The target was a protein of unassigned function from Alphaproteobacteria, or possibly one domain of it.

Target sequence: MAIRATAKPDDWKRLPFAAMSPIPYRAAFDPAQFAELAKGLRPEVMEDKWFIYLDGLDLCFHRSWTGLGVYRVGFERHGETYRVVSALCAEPMLATHGAEYQARCLDFLVENLLLGGSKPFPRPADVAESAPGAFQHGFSGSGYREVPVVRRPWWTFWR

Starting minibinder: MKLTPEEEEKFRSVMREVLARAMEMDPYELLEKGTDEEVDEDSPLFELIKEALDNLAFEYYALLAAAGKNPTEESRRRIKNFLLKLAVEVIKKQ

Structure prediction before any mutation:
Amino acid sequence: MAIRATAKPDDWKRLPFAAMSPIPYRAAFDPAQFAELAKGLRPEVMEDKWFIYLDGLDLCFHRSWTGLGVYRVGFERHGETYRVVSALCAEPMLATHGAEYQARCLDFLVENLLLGGSKPFPRPADVAESAPGAFQHGFSGSGYREVPVVRRPWWTFWR
Amino acid sequence: MKLTPEEEEKFRSVMREVLARAMEMDPYELLEKGTDEEVDEDSPLFELIKEALDNLAFEYYALLAAAGKNPTEESRRRIKNFLLKLAVEVIKKQ
Repeated sequence: MAIRATAKPDDWKRLPFAAMSPIPYRAAFDPAQFAELAKGLRPEVMEDKWFIYLDGLDLCFHRSWTGLGVYRVGFERHGETYRVVSALCAEPMLATHGAEYQARCLDFLVENLLLGGSKPFPRPADVAESAPGAFQHGFSGSGYREVPVVRRPWWTFWR
Repeated sequence: MKLTPEEEEKFRSVMREVLARAMEMDPYELLEKGTDEEVDEDSPLFELIKEALDNLAFEYYALLAAAGKNPTEESRRRIKNFLLKLAVEVIKKQ
């Protein structure tokens, strides 16, 4: 059984969170799942695009290259369940993509990067890619299967 | 997108060096070094570099916005152009 080292807040470059707004991400996890979430993700190679760590009961998501704080997810424990009670996204990210798209991206990160899932990447349906998979590689660092998301192109996230 | 192993190695080599040089600068320094000089090359590898550096330029834009510097789309474009110039310099060294 491989043991993933727990990422700590000072393990990597991180910049303070600036103005953030809520996004409609909701989920609940059992204690074993939450223990995996709590390990976060420490970048090891250039392709690792996210630095993720738990600060108290807030799971914090930063871009690994710049330290930009993107998501902050607050949990509460209710019996044998850890519930997401708040999910915040940096406001510049919301200026290009709406809150619903950001919540789908956050769900993708939680499920795939932290829990070992294989959910399809939510690629915006009207994004013209310069090369196949380039959009996903820039966001996740990996080649997951993609599904189009019709409403908002991810690339407006970057513009 | 699927890259040959050779293409992946070239992409990583160029991006690693560009990122290393960019990380020596804070976002304000990058804003000052921004340029209207456009760079473009007709190759699949360069198109991937453009996409990655477009993403990186947006991250710097977001950081400048968070710092209250009120960056514009022109600021973002100018930063991207500077990063692309770095990429071309790295490619020419190889």

All structures and binding outcomes here were computed, not measured.

The first candidate carried N55D in helix 3, where the binder's Asn55 grazed the target's Gly138. Given this change, the model expected improved binding. The binder repositioned and Asp55 met the target's Thr156, a contact that hardly explains the gain. This candidate became the template, the best design so far and the basis for further changes.

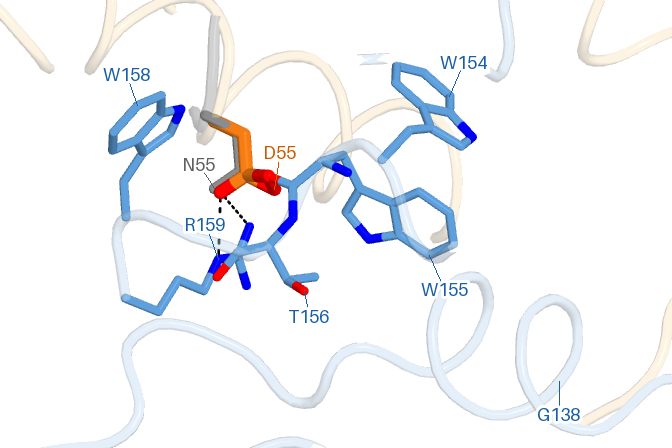
N55D near the target's Gly138 and Thr156, with the old side chain gray, the new one orange and target residues blue. Dashes in these pictures mark polar contacts in a single prediction; the text follows the consensus of the predictions, so the two can differ.

E8R and R12M came together in helix 1. Glu8 had rested against the target's Phe139, while Arg12 touched its Met46 and formed a salt bridge with its Glu47. Predicted affinity was greatly diminished versus the template. Arg8 found no lasting partner, and Met12 kept both neighbors but not the salt bridge, a plausible cost.

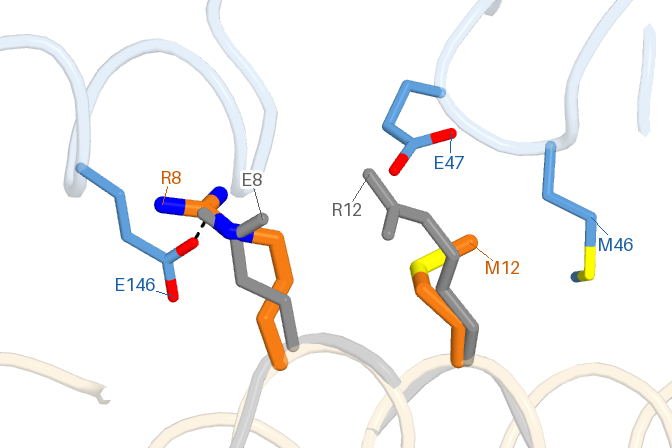
R12M and E8R near the target's Met46, Glu47 and Glu146, with the old binder overlaid on the new pose.

L3R altered a loop residue with no regular target contact, and E51R a helix 3 residue that brushed the target's Trp155. The pair was classed as affinity-lowering in the prediction. Arg3 reached the target's Tyr144 and Arg51 skimmed its residues 131 to 134, contacts that leave the decline unexplained.

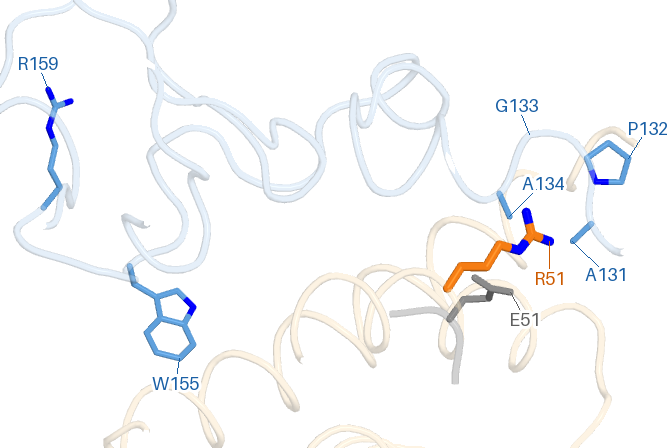
E51R near the target's Ala131 to Ala134, Trp155 and Arg159.

The next candidate combined L19F and A66V. Leu19 in helix 1 had leaned on the target's Trp65, and Ala66 in helix 3 lightly touched its Ala18 and Pro92. With both in place, the binder was predicted to underperform the template badly. It could not be placed reliably on the target; either larger side chain may have crowded the interface.

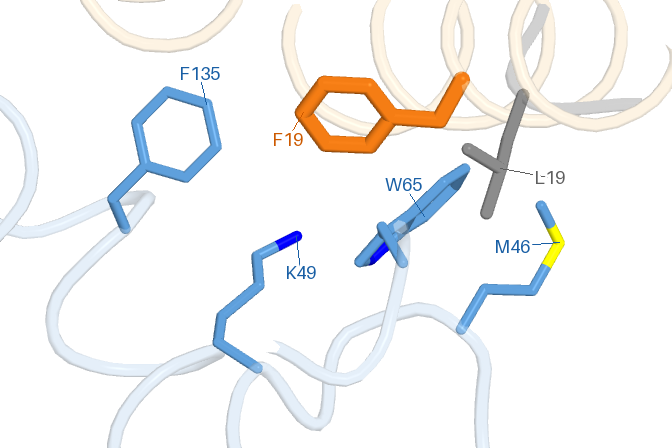
L19F near the target's Met46, Lys49, Trp65 and Phe135.

L56T and E59Q both fell in helix 3. Leu56 had lain against the target's Trp65, while Glu59 made a salt bridge to its Arg63 and a hydrogen bond to its Thr66. Relative to the template, the pair seemed in the model to strongly disfavor complex formation. No trustworthy binding geometry emerged. Losing hydrophobic surface, negative charge or both could account for that.

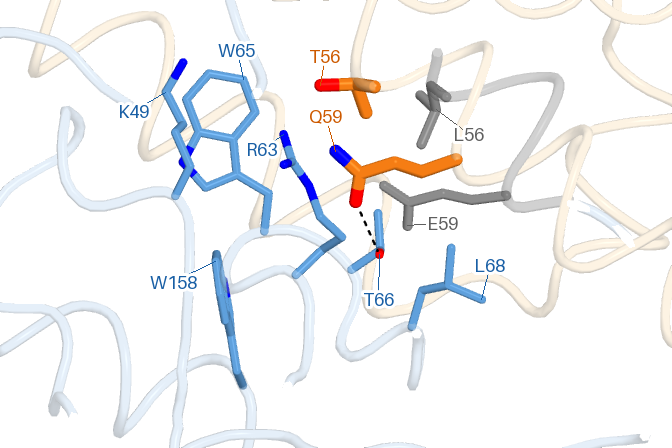
E59Q and L56T near the target's Arg63, Trp65 and Thr66.

A62V enlarged a helix 3 residue nestled against the target's Leu68 and Pro92. The computed comparison with the template came out better. Val62 kept both contacts and added the target's Met93, suggesting that its two extra methyl groups filled spare hydrophobic space. The binder's Arg16 also reached the target's Met46. A62V joined the template.

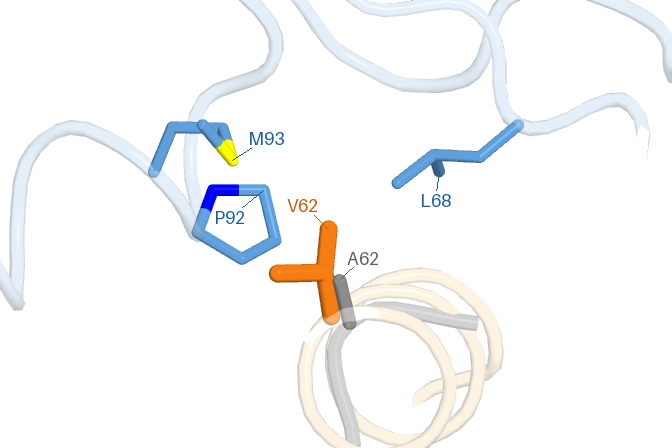
A62V among the target's Leu68, Pro92 and Met93.

M23Y and Y60S followed. Met23 in helix 1 had only skirted the target's Lys13 and Trp65, and Tyr60 in helix 3 its Thr66. Given these changes, the model expected sharply diminished binding. The binder moved, and neither new residue held a contact. Such faint original contacts do not readily explain so large a drop.

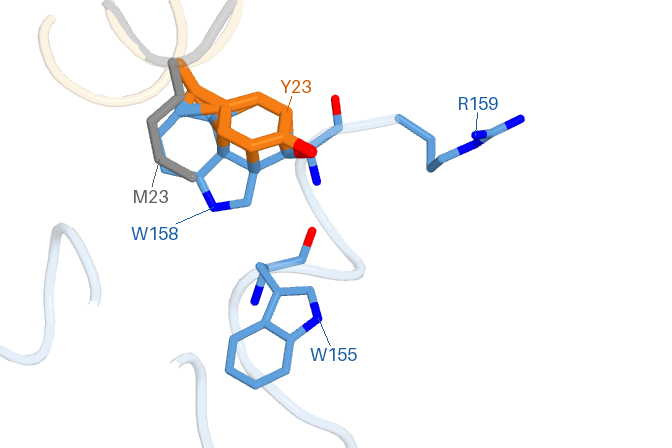
M23Y with the target's Trp155, Trp158 and Arg159, the old binder overlaid on the new pose.

A52E was paired with V62F in helix 3. Ala52 had touched the target's Trp155, and Val62 its Leu68, Pro92 and Met93. Predicted affinity fell far below the template's. Glu52 gained a salt bridge to the target's Lys49 and a hydrogen bond to its His137, while Phe62 traded Met93 for Ala90. The ring may have been too bulky, though Glu52 could equally have been responsible.

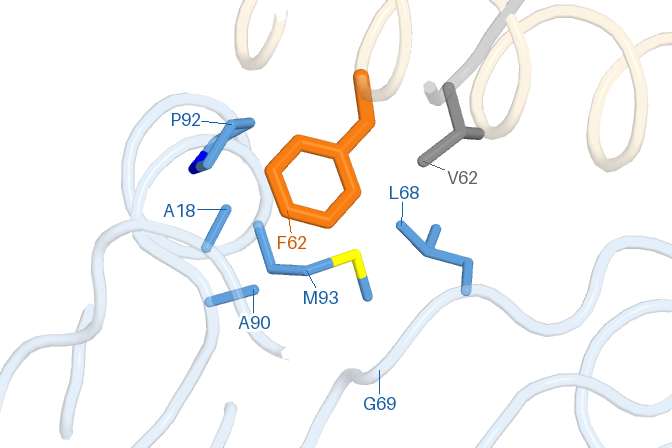
V62F near the target's Leu68, Ala90, Pro92 and Met93.

E59R, on its own, reversed the charge of the residue that engaged the target's Arg63, Thr66 and Leu68. The model marked this variant as strongly affinity-lowering and found no dependable arrangement for the complex. An arginine facing Arg63 would presumably replace attraction with repulsion.

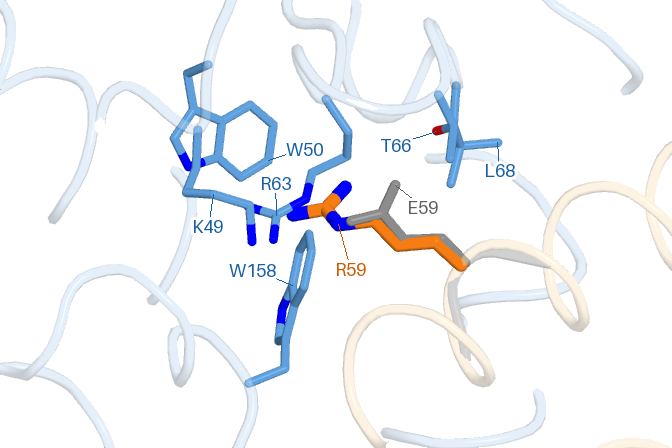
E59R near the target's Arg63, Thr66 and Leu68, with the variant overlaid on the earlier design's pose.

A66V returned, this time with L48R in helix 3. Leu48 had sat against the target's Trp155, and Ala66 at the fringe of its Ala18 and Pro92. With these changes in place, the binder was predicted to underperform the template. Val66 pressed closer to both neighbors, but Arg48 had no stable partner and the binder's Arg16 left the target's Met46. Neither change could be singled out.

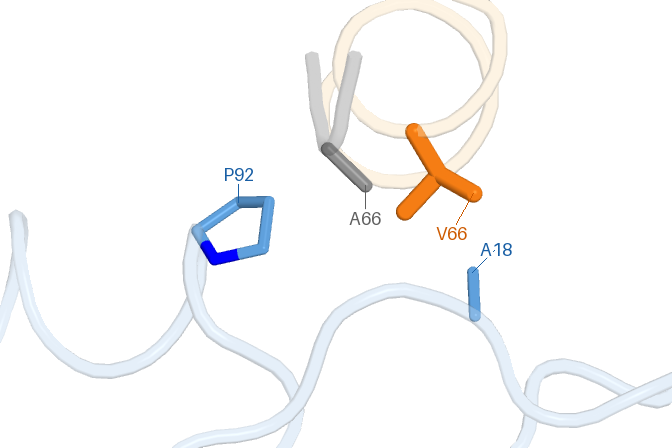
A66V beside the target's Ala18 and Pro92.

E59Y put an aromatic ring in place of the glutamate bonded to the target's Arg63 and Thr66. Relative to the template, it appeared to strongly disfavor the modelled complex, whose geometry was left uncertain. Tyrosine can hydrogen-bond but is bulky and uncharged, so the site probably needed a carboxylate.

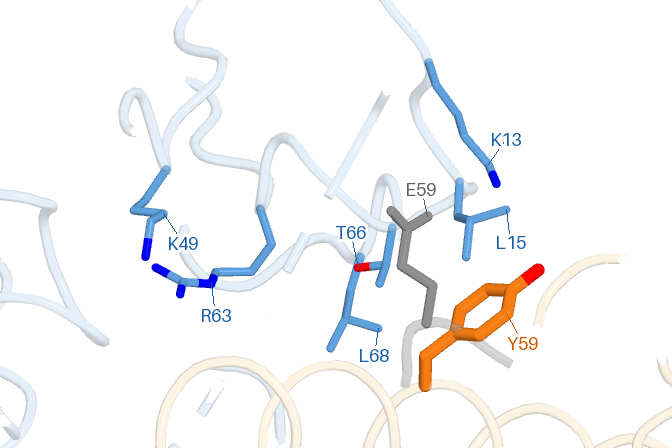
E59Y near the target's Arg63, Thr66 and Leu68.

M23D and E51V were tried together. Met23 had lain just within reach of the target's Lys13 and Trp65, and Glu51 by now formed a salt bridge with its Arg159. Against the template, the predicted result was better. Asp23 made a salt bridge with Lys13, whereas Val51 had no consistent contact. The new charge pair may have driven the gain, although neither change was tested alone. Both entered the template.

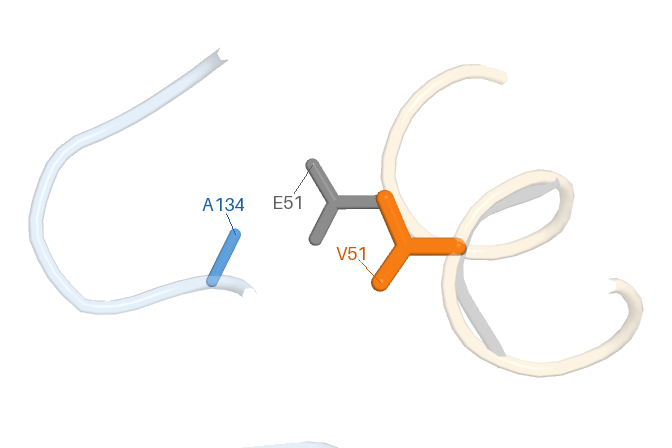
E51V near the target's Ala134, with the old binder overlaid on the new pose.

D23E lengthened the acid paired with the target's Lys13. Given this change, the model expected essentially unaltered binding. Glu23 kept the salt bridge, perhaps because a flexible lysine can accommodate either length. The template retained Asp23.

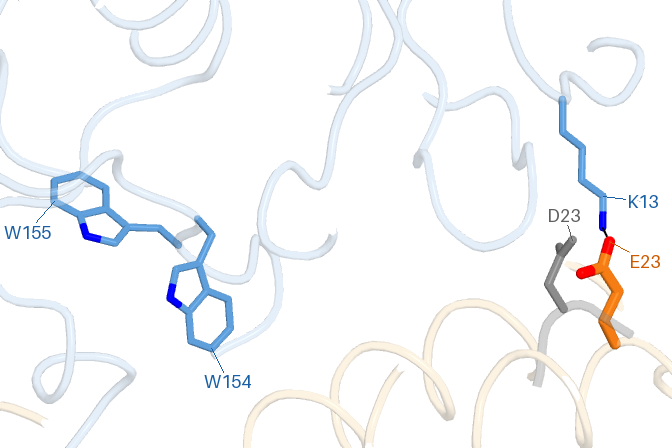
D23E with the target's Lys13, Trp154 and Trp155.

A20Y changed a helix 1 residue that made no sustained contact with the target. Predicted affinity stayed about level with the template's. Tyr20 found no partner either, so its ring apparently added nothing, and it was not kept.

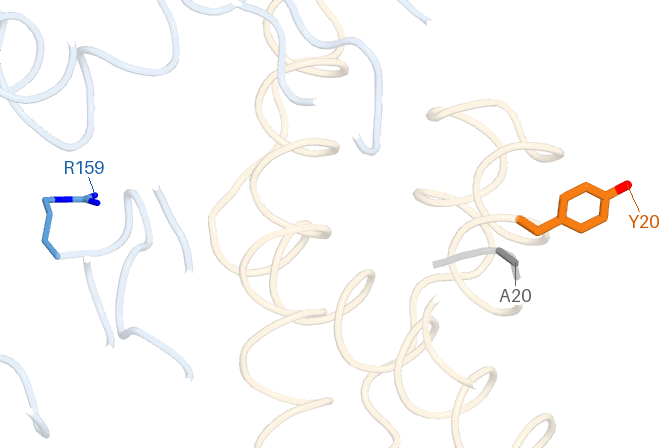
A20Y with the target's Arg159.

Another candidate joined D23M to A66W. Asp23 had paired with the target's Lys13, and Ala66 had grazed its Ala18 and Pro92. The prediction labelled this variant strongly affinity-lowering. Met23 exchanged the salt bridge for contact with the target's Trp158. Trp66 spread across the target's Phe17, Ala18, Leu68, Ala90 and Pro92, and hydrogen-bonded to its Ala19 backbone. This broad contact may have displaced the binder, or failed to offset the lost charge pair.

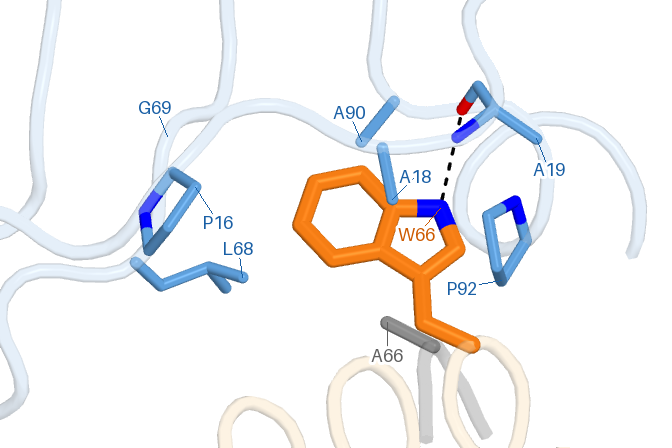
A66W near the target's Ala18, Ala19, Leu68, Ala90 and Pro92.

E59D and A65I were combined in helix 3. Glu59 had engaged the target's Arg63, Thr66 and Leu68, and Ala65 its Pro92. With both in place, the binder was predicted to outperform the template. Asp59 preserved the salt bridge and hydrogen bond, Ile65 extended to the target's Ala95, and the binder's Tyr61 met the target's Thr96. Added hydrophobic contact around an intact charge pair likely helped, though the individual contributions were not separated. Both changes were kept.

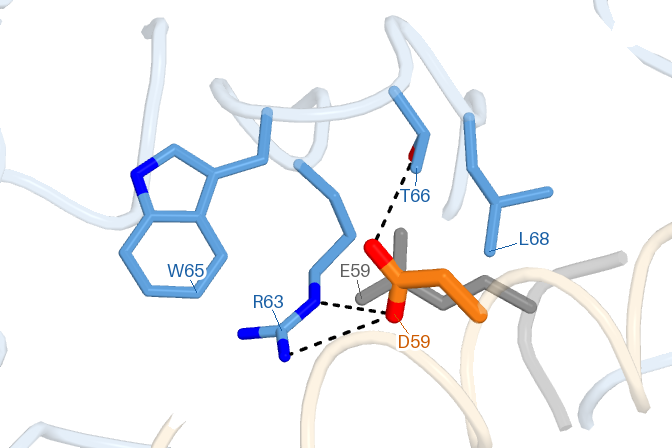
E59D near the target's Arg63, Trp65, Thr66 and Leu68.

This candidate was the best overall, carrying M23D, E51V, N55D, E59D, A62V and A65I. It was predicted to bind far better than the starting design, with a confidently modelled interface.

Final sequence: MKLTPEEEEKFRSVMREVLARADEMDPYELLEKGTDEEVDEDSPLFELIKVALDDLAFDYYVLLIAAGKNPTEESRRRIKNFLLKLAVEVIKKQ

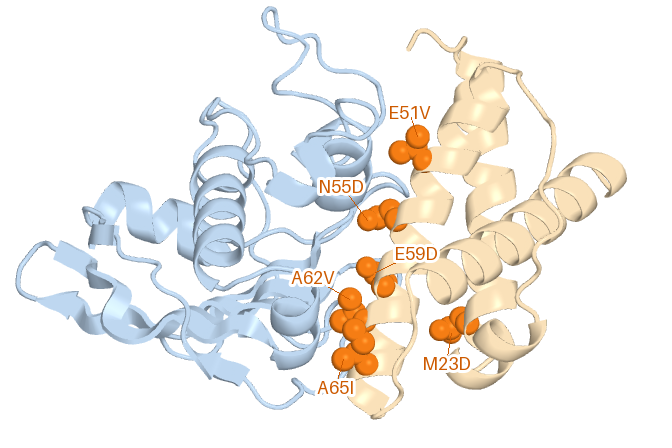
The final complex, with the target pale blue, the binder pale orange and side chains that differ from the start as orange spheres.

For this target, the predictions favor acidic binder residues facing its basic side chains. Position 59 mattered most clearly, pairing with the target's Arg63 and hydrogen-bonding to its Thr66 as either glutamate or aspartate. In the final model, the binder's Asp55 also bridged to the target's Lys49 and Arg63, and either acid at position 23 suited its Lys13. The binder's Arg12 supplied the opposite charge for the target's Glu47.

Around these pairs, the predictions favor well-fitted hydrophobic side chains. The binder's Met15, Leu19 and Leu56 covered the target's Trp65, while Phe58, Val62, Leu63 and Ile65 lined the surface running from its Leu68 to Pro92, Met93 and Ala95.

The clearest things to avoid are arginine and tyrosine at binder position 59. Phenylalanine at 19 or 62, anything larger than alanine at 66, and removal of Arg12 also warrant caution, although each was tried only alongside another change.